# Nanobody variants against a Cytophagales Rieske domain

The target is a Rieske domain-containing protein from Cytophagales, and the sequence used here may be a single domain of it.

Target sequence: MKSFKLFDSKNELLERMGVNERSIVRIGDHRICLVLNAGEFHAFDHLCPHNQHSLFEGTINYKNEVVCPLHSYRFSLKDGSECEQRTKPLRIHALKIENDGVFLQVND

The binder is a nanobody (VHH) of 116 residues.

Starting sequence: EVQLVESGGGLVQPGRSLTLSCAASGFTVSDYRMGWYRQAPGKQRELVAAILGSRIQYADSVKGRFTISRDNAKNSIYLQMNSLRPEDTALYYCAALDVSRNKQYWGQGTQVTVSS

Co-folded model of the target and the binder:
């Protein structure tokens, strides 16, 4: 697990997410979606494990799952598991908000 | 204990105006990201306006028509809604975000219905 500083403050995080409450950050060759949903921050790989379609425009349903817009595969934001275990899980990362910054803990 | 109490919702005709109020207790509104969310039946809840410090953000669908404001003396926020449209019909929620604790507090909501 590697830690990356994304922002200098929580206010910067909120400004980057805007009213859409979403942003993509780039860590090396990886793109990570950041989502604020119902007061909780989530971080996950940008691309759907099924077909590499972007999850950035994916909806988050009442079961706290991100829904891929292409084929409606659903991935748990808790552990990344696909609802019927038809594909590899989505990688879920941790967002840590500290006094001196906002950090992304990347699962590799 | 944190409480948020919304008021000011109702039934109005298209093109009219409405002001929503949210009175806060248990915290100081200037210390939190305060916002108005709305949720129409069958739709996801969306943030329409937010205020943090001196910074204000609006959803594109309400920009120029809605105005969020904060009154620190009354520990309250407001949403002035002008030129209301049927698509603004929703349950409107006041919310306060404590980003350091990853926690959002919600009011019970106030219904706004725009219908002729």
């Amino acid at each position: 697990m590697k830690s990356f500083k994304l922002f200098d403050s929580k206010n910067e995080l909120l400004e980057r997410m805007g009213v859409n409450e979403r942003s993509i950050v780039r860590i090396g060759d990886h793109r990570i979606c950041l989502v604020l949903n119902a007061g909780e921050f989530h971080a996950f790989d940008h691309l759907c494990p099924h077909n590499q379609h972007s999850l950035f425009e994916g909806t988050i349903n009442y079961k706290n799952e991100v829904v891929c817009p292409l084929h409606s595969y659903r991935f748990s934001l808790k552990d990344g598991s696909e609802c019927e275990q038809r594909t590899k899980p989505l990688r879920i990362h941790a967002l840590k908000i500290e006094n001196d910054g906002v950090f992304l803990q990347v699962n590799d | 204990e944190v409480q948020l109490v919304e008021s000011g919702g109702g039934l109005v005709q298209p093109g009219r105006s409405l002001t929503l109020s949210c009175a806060a207790s248990g915290f100081t509104v200037s210390d939190y990201r305060m916002g108005w969310y709305r949720q129409a039946p069958g739709k996801q809840r969306e943030l329409v306006a937010a205020i943090l410090g001196s910074r204000i953000q609006y959803a594109d669908s309400v920009k120029g028509r809605f105005t969020i404001s904060r009154d620190n003396a009354k520990n309250s926020i407001y949403l002035q809604m002008n030129s209301l449209r049927p698509e603004d019909t929703a349950l409107y929620y006041c919310a306060a975000l404590d980003v350091s604790r990853n926690k959002q507090y919600w009011g019970q909501g106030t219904q706004v219905t725009v219908s002729s």

The site on the target spans helical residues (Lys10, Asn11, Leu14, Glu15), strand residues (Leu36, Glu40, Phe41, Thr59, Leu95, Ile97) and loop residues (Gly18, Val19, Glu21, Ala38, Gly39). Numbering runs sequentially along each chain and follows no antibody scheme.

All structures and outcomes here come from comparing computed models, and none is measured. Each step mutates the parent, the best design so far, and is judged against it.

## 1. Tyrosine in place of Arg55, arginine in place of Asn102

This pair is annotated as affinity-reducing in the prediction. Neither the starting design nor the variant settles into a reliable position on the target, so contacts cannot explain the effect of these CDR2 and CDR3 mutations. The starting design remains the parent.

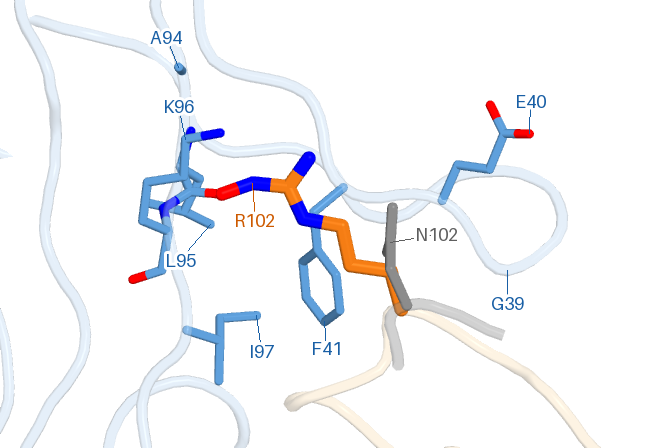
Arginine in place of Asn102 near target Glu40, Phe41 and Leu95, with the old side chain gray, the new one orange and target residues blue. Throughout, dashed lines are the polar contacts of just the one model drawn; the description keeps to bonds found in a majority of the models.

## 2. Aspartate in place of Ser100, glutamine in place of Asn102

Predicted affinity increases greatly after these two CDR3 mutations, and a defined binding mode appears. Asp100 forms a salt bridge with target Lys10, while Gln102 rests against target Phe41 and hydrogen-bonds to its backbone. Aspartate supplies a charge that serine lacks, and glutamine reaches one carbon farther than asparagine. Either or both could account for the gain, and both are carried forward.

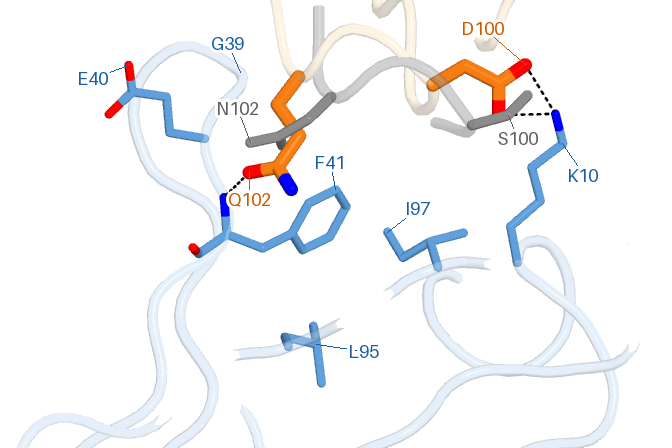
Aspartate in place of Ser100 and glutamine in place of Asn102, with target Lys10, Glu40 and Phe41.

## 3. Tryptophan in place of Arg33, leucine in place of Gln104

According to the prediction, this variant binds far worse than the parent. Arg33 in CDR1 normally pairs with target Glu21, while Gln104 in CDR3 only grazes target Ala38 and Gly39. The variant cannot be placed reliably. Losing the salt bridge is a plausible cause, although the leucine may contribute. Neither mutation is kept.

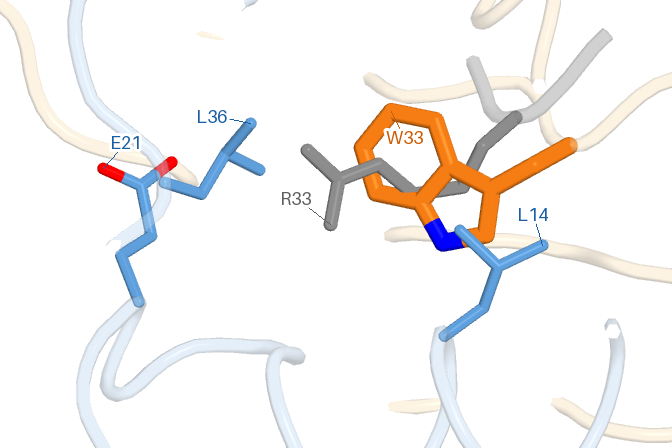
Tryptophan in place of Arg33, with target Leu14, Glu21 and Leu36.

## 4. Serine in place of Leu97, leucine in place of Gln102

With these CDR3 mutations, the binder is expected to bind far worse. In the parent, Leu97 lies against target Leu14, Leu36 and Gly39, and Gln102 bonds to the backbone of target Phe41. Serine gives up nonpolar bulk and leucine's side chain cannot hydrogen-bond, so either might explain why the variant has no clear placement. The parent stays.

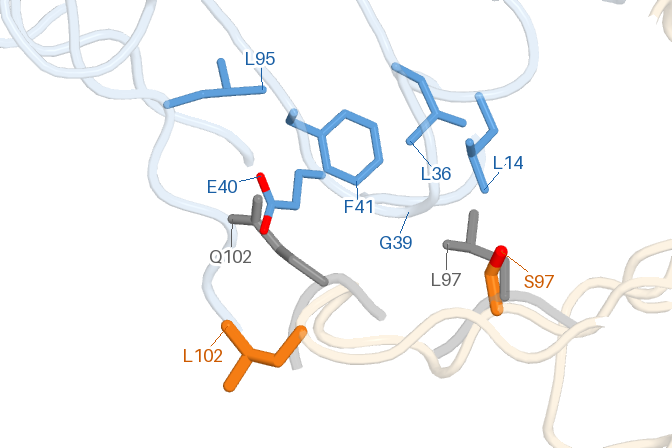
Serine in place of Leu97 and leucine in place of Gln102, overlaid on the parent's pose near target Leu14, Leu36 and Phe41.

## 5. Valine in place of Gln57, phenylalanine in place of Ala59

Built into CDR2, this pair gives the target a much looser predicted partner. The parent's Gln57 sits against target Gly18, and its Ala59 brushes target Val19. The variant's position is uncertain. A branched valine or a bulky ring may fit poorly against this target loop, but the effects cannot be separated. Both are dropped.

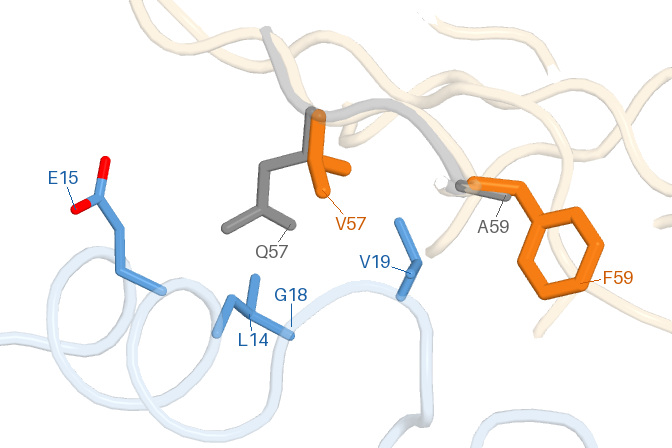
Valine in place of Gln57 and phenylalanine in place of Ala59, overlaid on the parent's pose near target Gly18 and Val19.

## 6. Phenylalanine in place of both Leu52 and Leu97

The prediction is that these mutations make the binder far worse at holding the target. In the parent, Leu52 in CDR2 meets target Asn11, and Leu97 covers the patch around target Leu14 and Leu36. No dependable binding mode remains. Both positions stay hydrophobic, which suggests that size or shape matters for at least one. The leucines are retained.

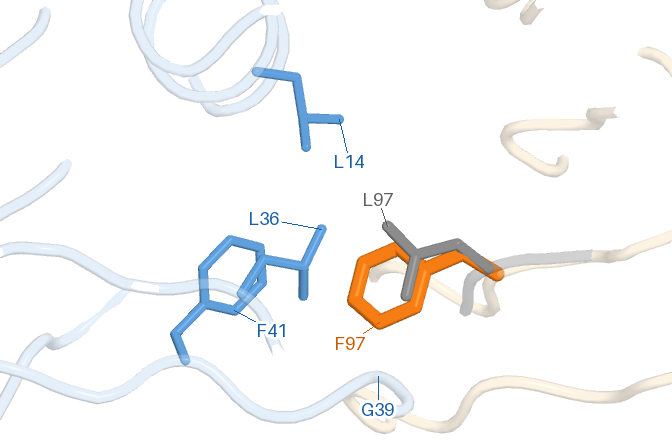
Phenylalanine in place of Leu97, overlaid on the parent's pose near target Leu14, Leu36 and Phe41.

## 7. Arginine in place of Gln104

The computed annotation is strongly affinity-reducing. Gln104 only skims target Ala38 and Gly39, whereas Arg104 forms a salt bridge with target Glu21. That apparently favorable contact does not explain the loss. One possibility is that it brings a second positive charge close to binder Arg33, which already pairs with that glutamate. Gln104 stays.

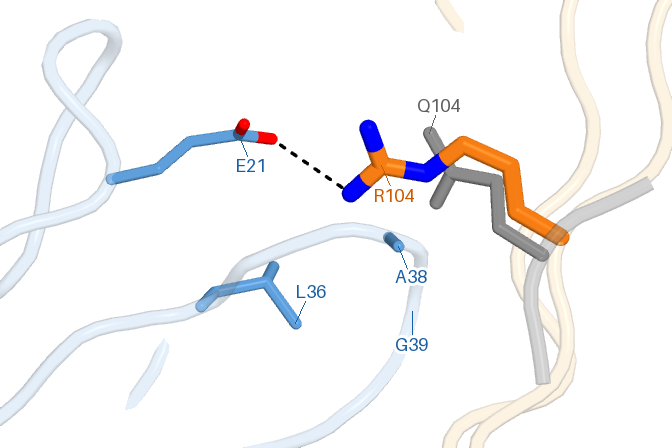
Arginine in place of Gln104, with target Glu21, Ala38 and Gly39.

## 8. Glutamate in place of Leu52, phenylalanine in place of Tyr58

Relative to the parent, modelled affinity decreases sharply. The parent's Leu52 contacts target Asn11 and its Tyr58 lightly touches target Val19, but the variant has no settled position. A charge at a packing position could be costly, as could the loss of the tyrosine hydroxyl from CDR2. The parent is unchanged.

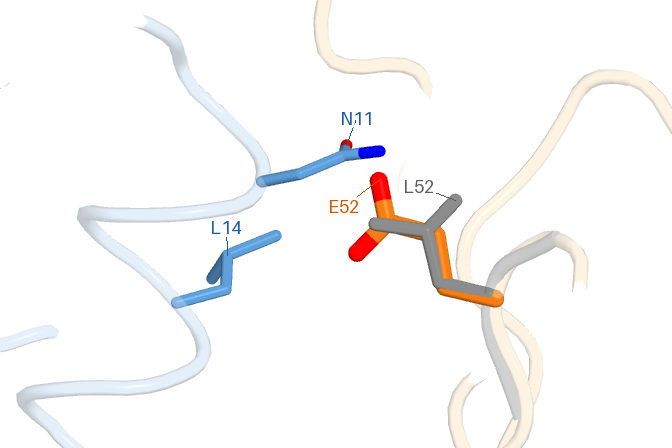
Glutamate in place of Leu52, overlaid on the parent's pose near target Asn11 and Leu14.

## 9. Phenylalanine in place of Gln57

This variant is predicted to bind far worse than the parent. Gln57 lies against target Gly18, and with phenylalanine there the complex becomes uncertain. Packing against glycine means approaching the backbone closely, so a rigid ring may simply lack room. The mutation is dropped.

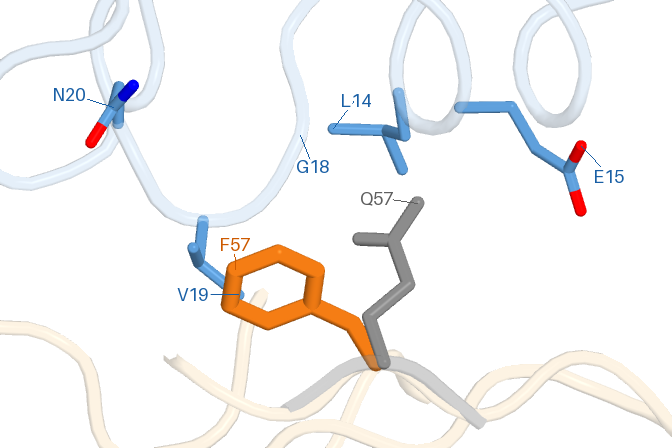
Phenylalanine in place of Gln57, overlaid on the parent's pose near target Glu15, Gly18 and Val19.

## 10. Valine in place of Tyr58, threonine in place of Lys103

With this pair present, the binder is expected to bind much more weakly. The parent's contacts here are marginal: Tyr58 with target Val19, and Lys103, in CDR3, with target Gly39. They do not explain why the variant loses its defined placement, though either residue might support the binder's own loops. Neither mutation is kept.

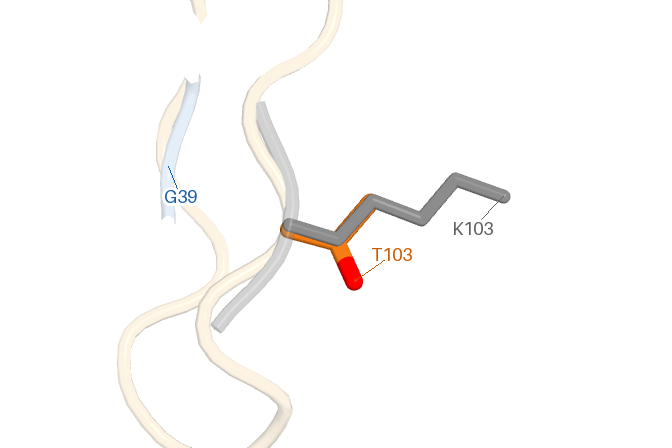
Threonine in place of Lys103, overlaid on the parent's pose near target Gly39.

## 11. Isoleucine in place of Leu97

Given this mutation, the binder becomes a far looser partner in the prediction. Leucine's fit against target Leu14, Leu36 and Gly39 gives way to an unresolved complex. Isoleucine has the same size but branches closer to the backbone, so the position appears sensitive to shape. The serine and phenylalanine variants are consistent with that reading. Leu97 stays.

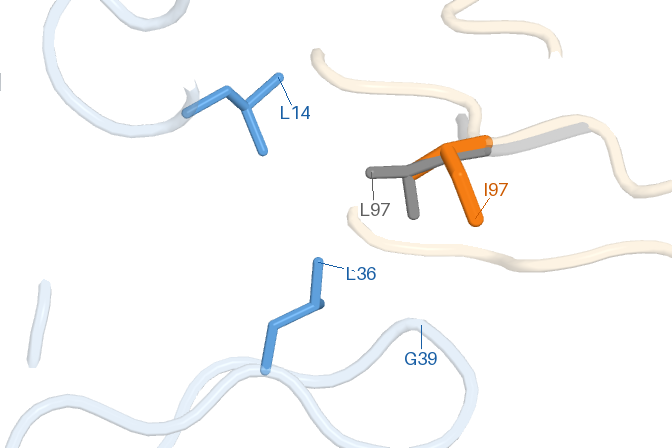
Isoleucine in place of Leu97, overlaid on the parent's pose near target Leu14, Leu36 and Gly39.

## 12. Lysine in place of Leu52, aspartate in place of Val99

According to the prediction, these mutations greatly weaken the binder's hold. In the parent, Val99 in CDR3 nestles among target Lys10, Phe41 and Ile97, while Leu52 meets target Asn11. The variant finds no convincing position. Burying a charge at either site is probably costly, even with target Lys10 near the aspartate. Both are discarded.

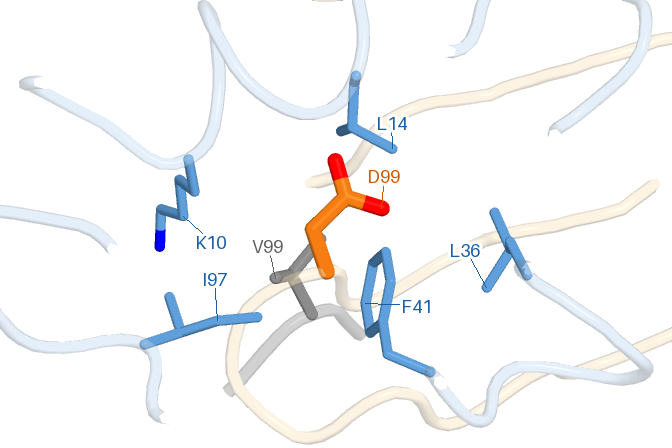
Aspartate in place of Val99, overlaid on the parent's pose near target Lys10, Phe41 and Ile97.

## 13. Alanine in place of Arg55

This mutation is annotated as affinity-enhancing in the prediction. Arg55 in CDR2 lies along target Glu15 and forms a salt bridge with it, whereas alanine hardly reaches it. The contacts therefore do not explain the gain. Perhaps the bridge fails to repay the cost of ordering and desolvating a long side chain. Ala55 joins the parent.

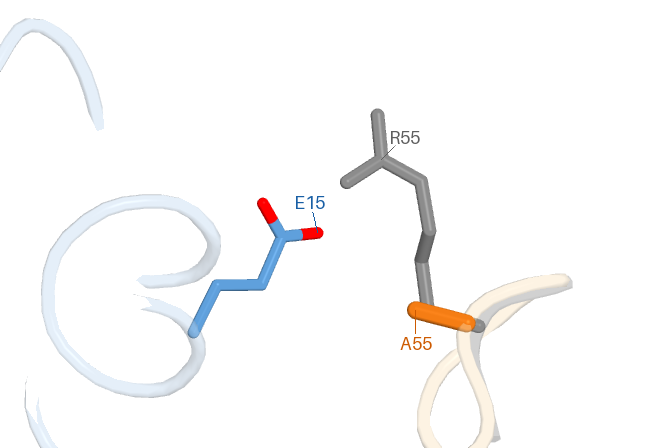
Alanine in place of Arg55, with target Glu15.

## 14. Glutamate in place of Gln102

Against the new parent, computed affinity decreases steeply. Gln102 contacts target Phe41 and bonds to its backbone, while the variant cannot be positioned with confidence. Glutamate has nearly the same shape, so the likely causes are the missing amide hydrogen-bond donor or a negative charge near target Glu40. Gln102 stays.

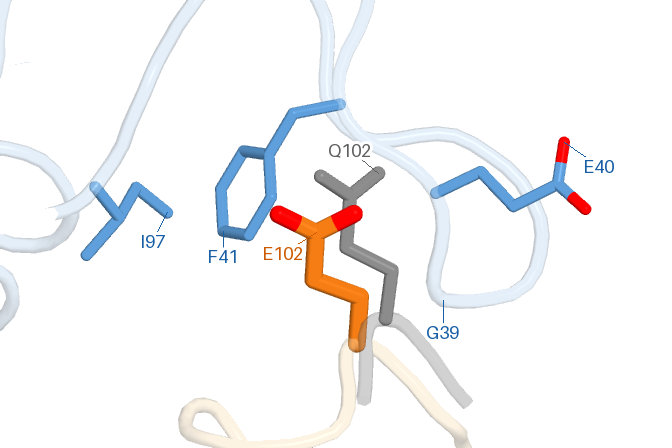
Glutamate in place of Gln102, with target Gly39, Glu40 and Phe41.

## 15. Leucine in place of Gln57

With this mutation built in, the target is predicted to find the binder about as tight a partner as before. Leucine keeps the contact with target Gly18 but lacks glutamine's hydrogen bond to the backbone of target Glu15. Elsewhere, binder Ala55 gains packing against target Glu15, and binder Leu97 loses it against target Leu14. These changes may roughly cancel, and the parent keeps Gln57.

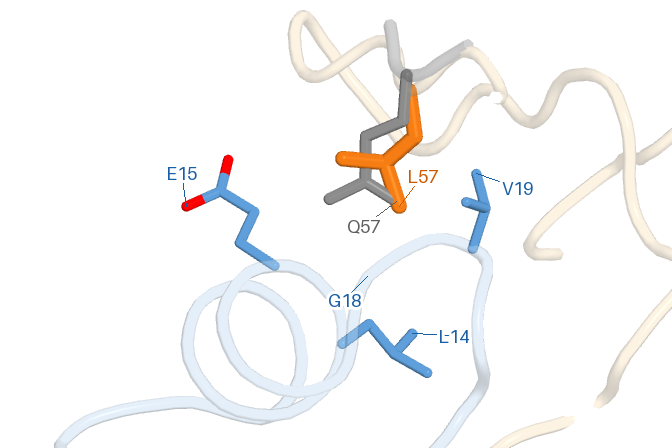
Leucine in place of Gln57, with target Leu14, Glu15 and Gly18.

## 16. Leucine in place of Tyr58, valine in place of Gln102

In the prediction, this pair makes the binder far worse at holding the target. The parent's Tyr58 only grazes target Val19, while its Gln102 makes a bond to the backbone of target Phe41 that valine's side chain cannot. That loss may explain the variant's uncertain placement, although position 58 could also matter. The parent stands.

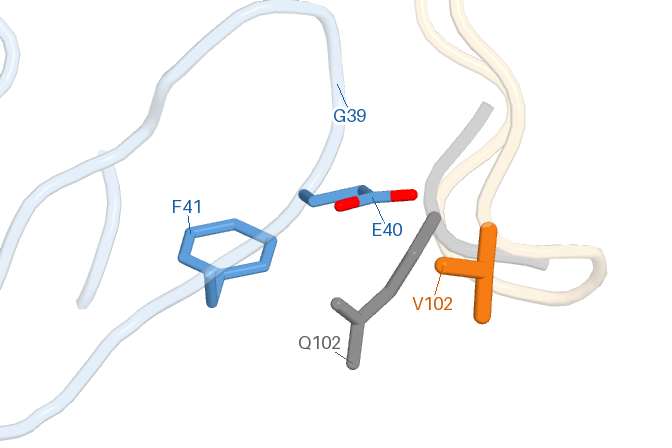
Valine in place of Gln102, overlaid on the parent's pose near target Glu40 and Phe41.

## 17. Asparagine in place of Arg33

The predicted effect is strongly affinity-reducing. Arg33 leans on target Leu14 and pairs with target Glu21, and without it no reliable complex emerges. Short, neutral asparagine probably fills neither role, and the tryptophan of step 3 likewise lacks the charge. Arg33 stays.

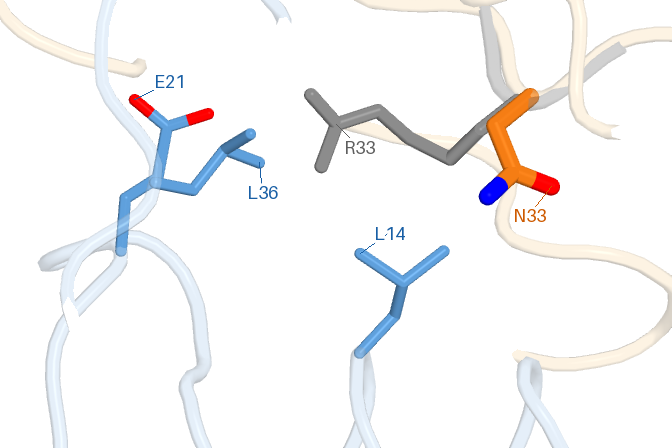
Asparagine in place of Arg33, overlaid on the parent's pose near target Leu14 and Glu21.

## 18. Proline in place of Ile56

Predicted affinity increases over the parent. Neither residue at this CDR2 position makes steady contact with the target. Nearby, binder Leu52 gains packing against target Leu14, while binder Gln57 loses it against target Gly18. Proline restricts the backbone, so it may act indirectly by reshaping or stiffening the loop. Pro56 is kept.

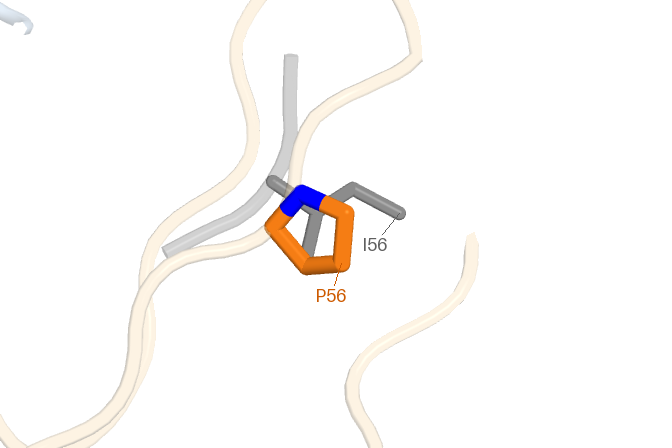
Proline in place of Ile56, with no target residue close enough to be drawn.

## The best design and what the predictions favor

The best design carries Ala55, Pro56, Asp100 and Gln102. It is predicted to bind far better than the starting design, and its modelled interface is moderately confident.

Final sequence: EVQLVESGGGLVQPGRSLTLSCAASGFTVSDYRMGWYRQAPGKQRELVAAILGSAPQYADSVKGRFTISRDNAKNSIYLQMNSLRPEDTALYYCAALDVDRQKQYWGQGTQVTVSS

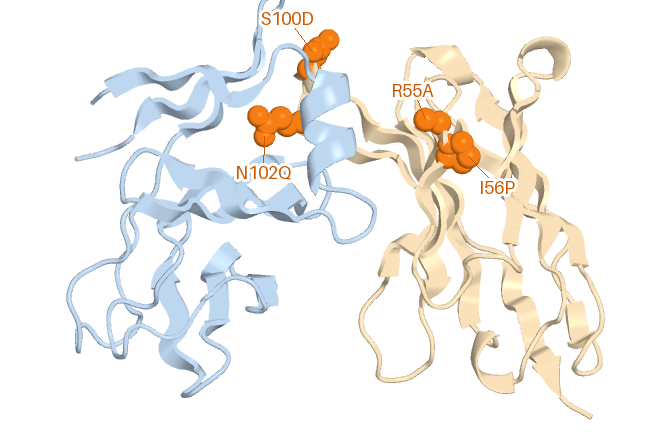
The whole final complex, with the target pale blue, the binder pale orange and side chains that differ from the start as orange spheres.

In CDR3, the predictions favor closely fitting aliphatic side chains alongside specific polar ones. Leu97 covers target Leu14, Leu36 and Gly39, and even isoleucine is a poor substitute. Val99 sits among target Lys10, Leu14, Phe41 and Ile97. Asp100 offers a negative charge to target Lys10, although its contribution is never isolated. Gln102 lies against target Glu40 and Phe41 and presents a neutral amide to the latter's backbone.

Around target Glu21, the predictions favor the long, positive side chain of binder Arg33. The binder's framework also takes part through two untested positions: Tyr37 hydrogen-bonds to that glutamate, and Leu47 rests against it and target Val19.

In CDR2, the favored combination is Leu52 against target Asn11 and Leu14, a small alanine at 55 and proline at 56. Gln57 bonds to the backbone of target Glu15, though leucine does about as well when tested alongside Ile56.

The predictions disfavor phenylalanine at binder position 57, an acid at 102, arginine at 104 and the loss of Arg33. Replacing Leu52, Tyr58 or Val99 also looks risky, though that evidence comes only from paired mutations. A salt bridge alone is a poor guide on this target: predicted binding falls when Arg104 adds one and rises when Ala55 removes one.